Side-chain swaps in a minibinder against NusG

The target is the transcription termination/antitermination protein NusG from Thermoanaerobacteraceae.

Target sequence: MKDGEKWYVIYTRTGDELKVKRLIELLFSKLNKKPIRVLIPKRAIIERKGKKRVEKIKFLFPGYVFIKTNMCFEIYYEISKLPHFLKFLKDDVEPAEVRDDEIRIILSLVGDSDIVGFSTGIKIGGKVKIIDGPLKGFEGLIEKIDRRKGRVKVRLNVSGNVNLVDLGIRIVENLDKSEKDELSEVS

Starting binder sequence: GPGEKLTEAEQLRSDIAYAEKSLRRTQRALAESAGTGDEAERRRDRATIRSLKAYLRMIRRDLAAL

Predicted complex (target, then binder):
């Protein structure tokens, strides 16, 4: 059979994601199975600390650990006994698949680093157009842009559940600011 | 929410439910392939059924001991 592997989500307490990832990897080695692909997607954002702007790396979905496997009861049972495991995201009584279209978006956004980096936008006529970065080509996911905070809120689905997350954005302005009207800063 | 920890009993009952659903699905697949199915796949299905029954015996015993 060709690769029948699908993606699933394990819930952990926020902060335990890396511990669970390492335990899952060790479990698969112990069971003499091929190495399992485990993803903990992250995002780069700007936070304000007093007068300073500080770049932080945060989890894209706190407490979520994504795994790619050919799910069966043995794998489910062995994972369910691991320390720091809380539960699977389930459909009825069995682990729910993350849909292919959903995971394709997440994988495209994080790239090889597993971190969604900053996108670059340019202000045109009171609107922001994405010109570079992970959100280029994914503009339909954008709910809002907060230019003052350097954040863009996007809609990401996981097994049909909607997640609104903030990602980093940099706005490039024209060289001659004195010719621009700032009437559209609300958007 | 999604990160809430299950009690031991809740986890064991959830395990039983998944194992039972898997068992029924595999038994149905084996029955539907009778006489026309790939024999290697049928052997794997029979082995899967035996394993699921063993898991269920163990988990039910563990639940009863709580």
């Amino acid at each position: 059979m060709k690769d029948g592997e699908k993606w699933y989500v394990i819930y952990t307490r926020t902060g335990d994601e890396l511990k669970v990832k390492r335990l899952i990897e060790l479990l698969f080695s112990k069971l003499n199975k091929k190495p399992i692909r485990v993803l903990i997607p992250k995002r780069a954002i700007i936070e304000r600390k007093g007068k300073k702007r500080v770049e932080k790396i945060k989890f894209l979905f706190p407490g979520y650990v994504f795994i790619k496997t050919n799910m069966c009861f043995e794998i489910y049972y062995e994972i369910s006994k691991l320390p720091h495991f809380l539960k699977f995201l389930k459909d009825d009584v069995e682990p729910a698949e993350v849909r292919d279209d959903e995971i394709r978006i997440i994988l495209s956004l994080v790239g090889d680093s597993d971190i969604v980096g900053f996108s670059t936008g340019i202000k045109i006529g009171g609107k922001v157009k994405i010109i570079d970065g992970p959100l280029k080509g994914f503009e339909g996911l954008i709910e809002k842009i907060d230019r003052r905070k350097g954040r863009v809120k996007v809609r990401l689905n996981v097994s049909g559940n909607v997640n609104l997350v903030d990602l980093g954005i940099r706005i490039v302005e024209n060289l001659d600011k004195s010719e621009k009207d700032e009437l559209s800063e609300v958007s | 929410g999604p990160g809430e920890k299950l009690t031991e009993a809740e986890q064991l009952r959830s395990d039983i439910a998944y194992a039972e659903k898997s068992l029924r699905r595999t038994q149905r697949a084996l029955a539907e392939s009778a006489g026309t199915g790939d024999e290697a796949e049928r052997r794997r299905d029979r082995a899967t059924i035996r394993s699921l029954k063993a898991y269920l015996r163990m988990i039910r015993r563990d639940l009863a001991a709580l």

All structures here are computer models, and every effect on binding is predicted from them rather than measured.

Q: The starting binder is the first template. Its Y18, in helix 1, lies against target F73, Y76, E94 and P95. Is Y18N likely to make the binder stickier?

A: No, it is predicted to be far less sticky, and the template stays. The candidate has no reliable placement on the target. The small, polar asparagine probably cannot replace a ring resting among aromatic side chains and a proline.

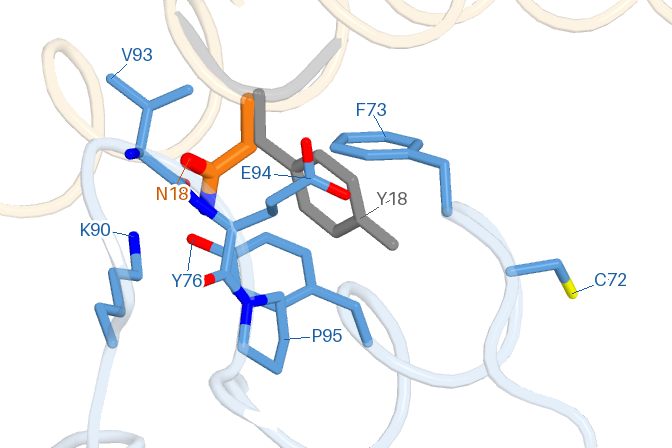
Y18N laid onto the template's pose near target F73, Y76, E94 and P95, with the old side chain gray, the new one orange and target residues blue. The close-ups each come from a single predicted structure, whose polar contacts are dashed; a bond that most other predictions lack is treated as absent in the text.

Q: Y18L puts leucine in place of the same ring beside target F73, Y76, E94 and P95. Can I order it without expecting to lose binding?

A: No, predicted binding drops sharply, so Y18 stays. Again no dependable complex emerges. Hydrophobicity alone seems insufficient, which suggests that tyrosine's reach, flat face or hydroxyl matters.

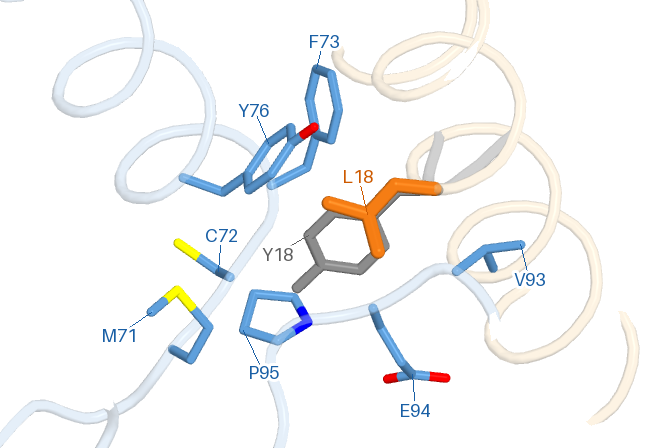
Y18L overlaid on the template's pose, with target M71, F73, Y76 and P95.

Q: Binder Q11 grazes target Y76, S80, F85 and L86, Y18 occupies the site just described, and L52 in helix 2 meets target F73. Does Q11D+Y18W+L52I tighten or loosen the modelled complex?

A: It loosens it greatly, leaving the binding position uncertain, and the template stays. Tryptophan may be too bulky for the tyrosine's site, but the new charge at 11 or the branching at 52 could also be responsible.

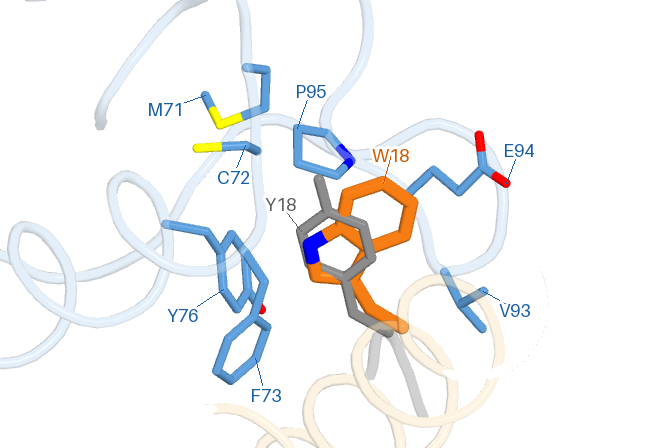
Y18W among target M71, F73, Y76, E94 and P95.

Q: In helix 1, binder D15 hydrogen-bonds to target Y76 and rests on Y76 and Y77. Binder A17 touches target V93, while binder K21 lies along target V93 and E94 and forms salt bridges with D92 and E94. Is D15P+A17F+K21E likely to make the binder stickier?

A: No, it is predicted to be much less sticky and is set aside. The model finds no convincing way to dock it. Proline may disrupt the helix, and glutamate would face two acidic target residues, though neither effect is isolated.

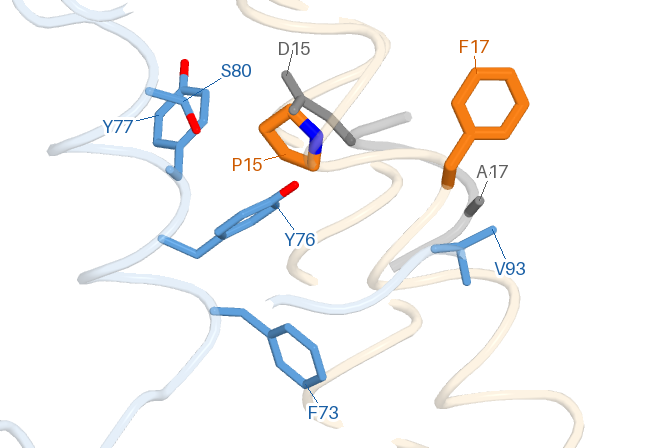
D15P and A17F with target F73, Y76, Y77, S80 and V93.

Q: Binder Y55, in helix 2, sits against target F73 and Y77. Can I order Y55W without expecting to lose binding?

A: Yes, binding is predicted to improve, and this candidate becomes the template. W55 keeps target F73 and now touches E74 instead of Y77. The broader ring may cover this part of the target helix more snugly.

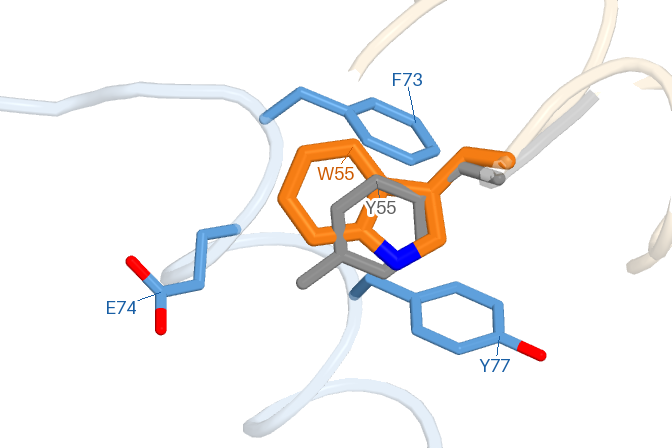
Y55W beside target F73, E74 and Y77.

Q: Binder G3, in the opening loop, brushes target Y11 and L86. In helix 2, S51 has no lasting partner and W55 covers target F73 and E74. Does G3F+S51R+W55F tighten or loosen the modelled complex?

A: It tightens it, and all three swaps enter the template. F3 reaches target G63, R51 forms a salt bridge with target E74, and F55 touches target F73, E74 and Y77. Binder D15 also gains target F73. A charge pair beside well-fitted rings is a plausible reason, but no single swap can take the credit.

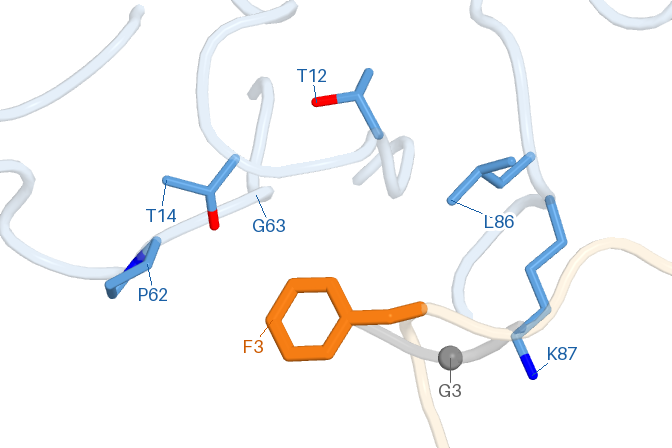
G3F with target T12, T14, P62, G63, L86 and K87.

Q: Binder D15 now touches target F73 and Y76, hydrogen-bonding to the latter. Binder L52 meets target F73, and D62, late in helix 2, has no regular contact. Is D15S+L52A+D62E likely to make the binder stickier?

A: Yes, it is predicted to be stickier and becomes the template. S15 rests on target Y76 and Y77, A52 retains target F73, and E62 hydrogen-bonds to target Y77. Binder L12 gains target Y77 and binder Y18 gains target M71, while binder I59 loses target F73. Binder S14 takes over from Q11 in hydrogen-bonding to target Y76. The smaller side chains may let the helices settle closer, while glutamate reaches farther than aspartate.

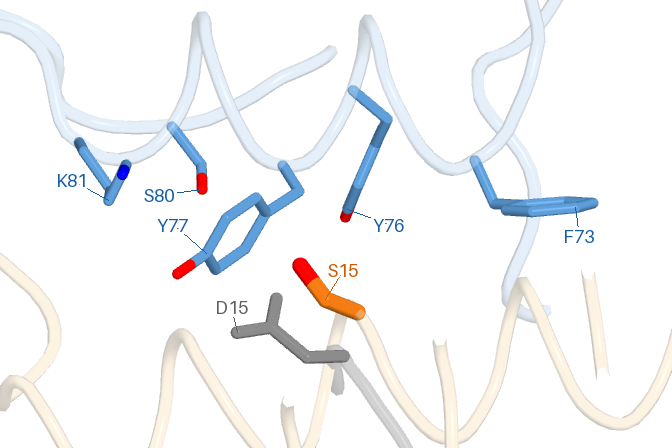
D15S near target F73, Y76, Y77, S80 and K81.

Q: In this template, binder F3 leans on target Y11. Can I order F3W without expecting to lose binding?

A: Yes, predicted binding holds about steady, and the template keeps F3. W3 touches target L86 and K87 as well as Y11. The added contact brings no clear benefit, perhaps because a terminal loop is too mobile to exploit it.

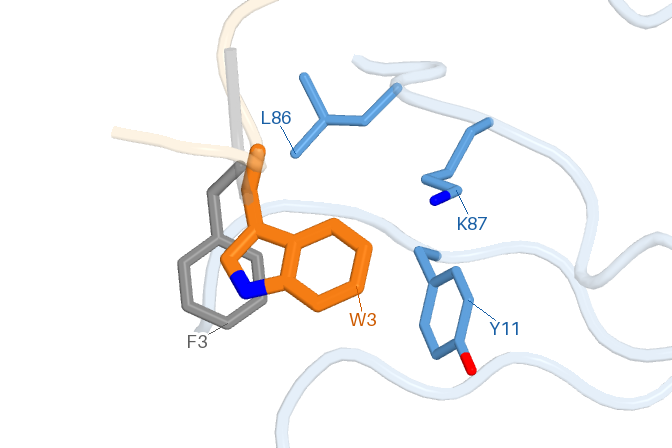
F3W with target Y11, L86 and K87.

Q: Binder S15 lies against target Y76 and Y77, and R25 in helix 1 forms a salt bridge with target E94. Binder R51 touches target F73 and pairs with E74. Does S15W+R25K+R51S tighten or loosen the modelled complex?

A: It loosens it greatly, so the template stays. W15 touches target Y76, Y77 and S80, but the binder shifts. K25 has no stable partner, and S51 only skims target C72 and F73. Although binder Y18 gains target V93, binder S14 loses its hydrogen bonds to target Y76 and K90, and binder K5 leaves target L86. Crowding at 15 and the lost salt bridges may both contribute.

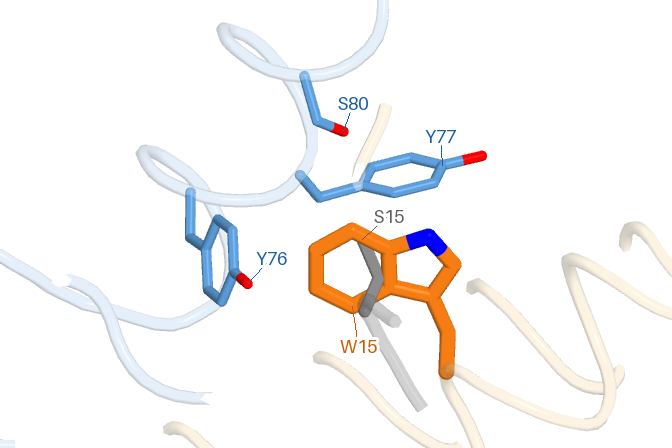
S15W beside target Y76, Y77 and S80.

Q: Along helix 1, binder Q11 touches target F85, S15 touches target Y76 and Y77, and S22 touches target F73. Is Q11N+S15N+S22T likely to make the binder stickier?

A: No, predicted binding is about unchanged, and the template stays. Both asparagines hydrogen-bond to target S80, and positions 15 and 22 keep their aromatic partners, but binder L12 loses target Y77. The new hydrogen bonds may do little more than replace bonds to water.

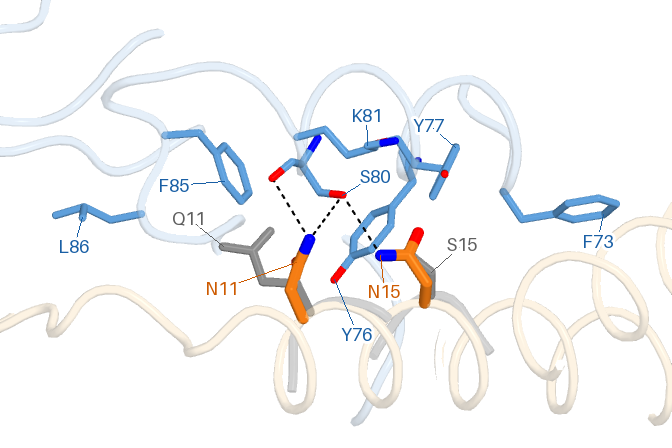
S15N and Q11N with target Y76, Y77, S80 and F85.

Q: Binder Q11 meets target F85. Binder K21 pairs with target D92 and lies along V93 and E94, while binder R51 pairs with target E74 and rests on F73. Can I order Q11R+K21E+R51V without expecting to lose binding?

A: No, predicted binding falls steeply, and the swaps are dropped. No trustworthy arrangement is found, so the new contacts are unknown. Removing positive charges opposite target acids is a likely cause. Both candidates containing K21E fare badly, though it is never tested alone.

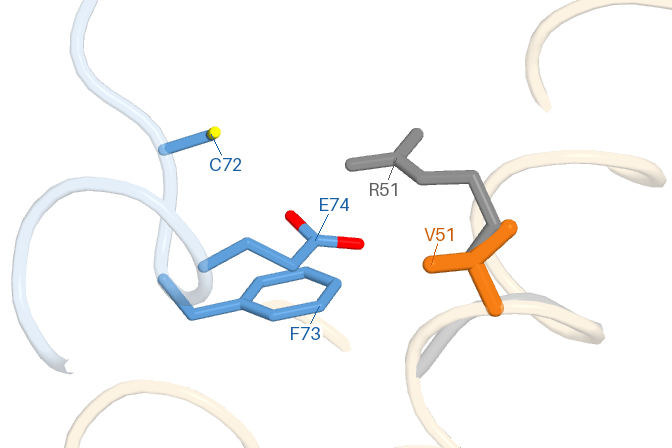
R51V laid onto the template's pose, with target C72, F73 and E74.

Q: Binder F3 touches target Y11, and M58 and I59 in helix 2 both touch target Y77. Does F3H+M58K+I59V tighten or loosen the modelled complex?

A: Neither; it is about as tight, and the template stays. Each new residue keeps its predecessor's partner, and binder E62 now also presses against target Y77. These positions seem tolerant, with lysine's carbon chain perhaps standing in for methionine.

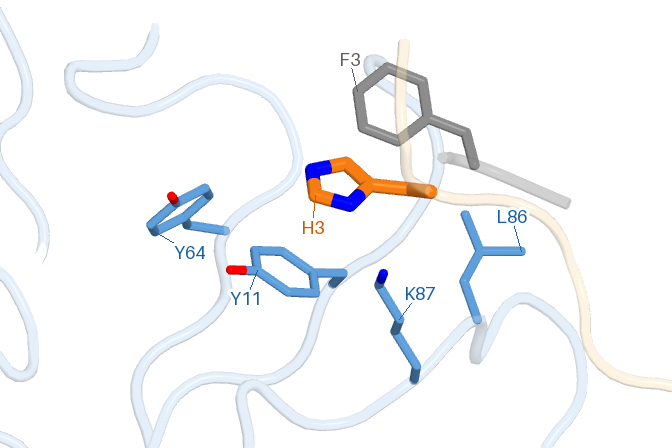
F3H near target Y11, Y64, L86 and K87.

Q: Binder S15 sits against target Y76 and Y77. Is S15T likely to make the binder stickier?

A: No, computed binding is much the same, so S15 stays. T15 touches both tyrosines, while binder M58 loses target Y77. There appears to be room for an extra methyl group, but no net reward for it.

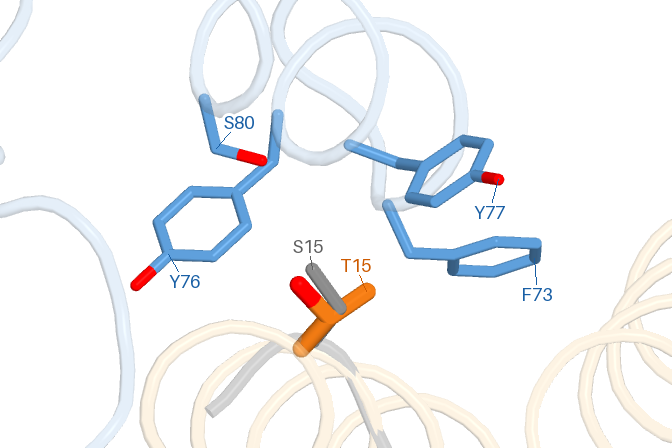
S15T with target F73, Y76, Y77 and S80.

Q: Binder A34, in the loop between the helices, and R43, in helix 2, make no consistent target contact, while M58 touches target Y77. Can I order A34E+R43E+M58K without expecting to lose binding?

A: Yes, binding is expected to hold steady, and the template is unchanged. Neither glutamate engages the target, and K58 only grazes target Y77. The added acids probably lie too far from the interface to matter, and close contact at 58 seems dispensable.

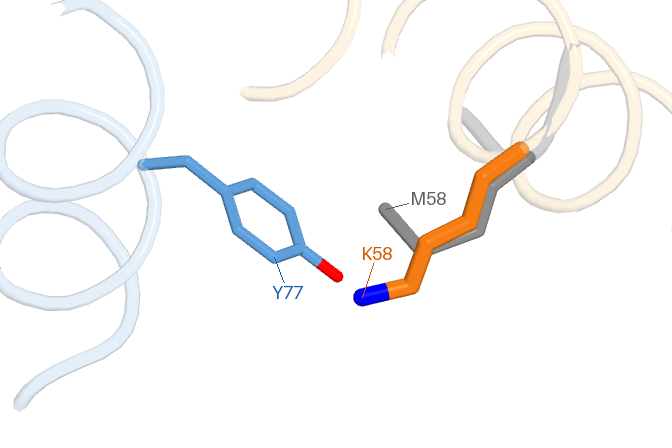
M58K beside target Y77.

Q: Binder F3 touches target Y11, binder S14 hydrogen-bonds to target Y76 and K90, and binder A17 touches target V93. Does F3M+S14I+A17W tighten or loosen the modelled complex?

A: It loosens it, and the template stays. M3 and W17 keep the same partners, but I14 rests on target Y76 without either hydrogen bond. Binder S15 loses target Y77, and binder R44 picks up target M1. Losing the serine hydroxyl is a plausible cause, although the other swaps may share the blame.

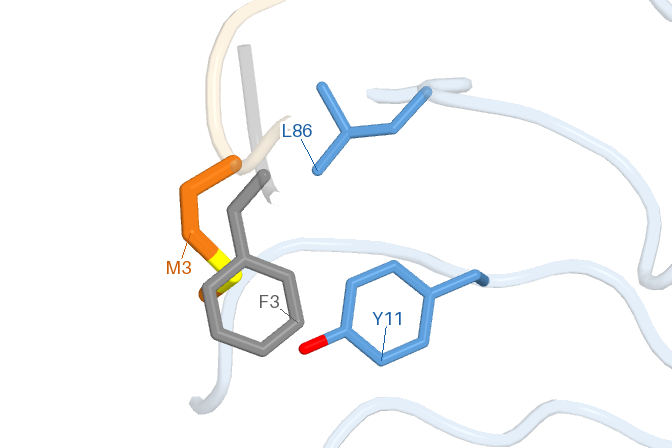
F3M with target Y11 and L86.

The best design overall is the seventh candidate, which carries G3F+D15S+S51R+L52A+Y55F+D62E relative to the start. It is predicted to bind far better than the starting binder, and its interface is modelled with confidence.

Final binder sequence: GPFEKLTEAEQLRSSIAYAEKSLRRTQRALAESAGTGDEAERRRDRATIRRAKAFLRMIRRELAAL

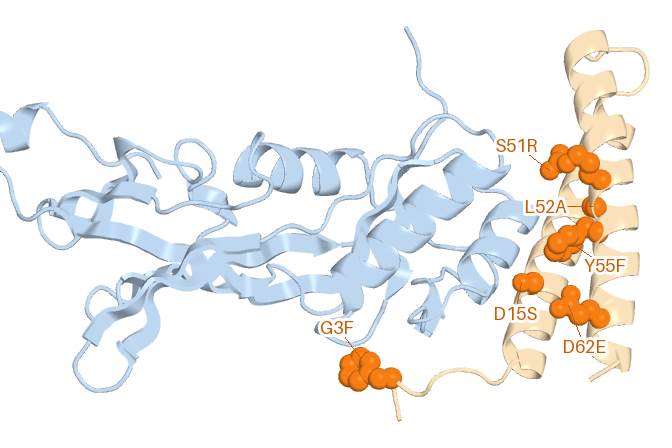
The whole final complex, with the target pale blue, the binder pale orange and side chains that differ from the start as orange spheres.

The predictions favor a binder that covers target F73, Y76 and Y77 with both helices. Tyrosine at binder position 18 is the clearest preference, since asparagine and leucine each cause a large predicted loss on their own. Position 55 suits an aromatic ring: tryptophan improves on tyrosine, and phenylalanine serves in the best design. Small neighbors, namely serine or threonine at 15 and alanine at 52, fit alongside these rings.

Around that core, the predictions favor positive binder residues K21, R25 and R51 opposite target D92, E94 and E74, respectively. They also favor hydrogen bonds from binder S14 to target Y76 and K90, and from binder E62 to target Y77. This evidence comes from combined swaps, as do the warnings against proline or tryptophan at 15, an acid at 21 and a hydrophobic residue at 14. Binder positions 3, 34, 43, 58 and 59 appear more forgiving, and extra contacts at the edge of the interface need not improve predicted binding.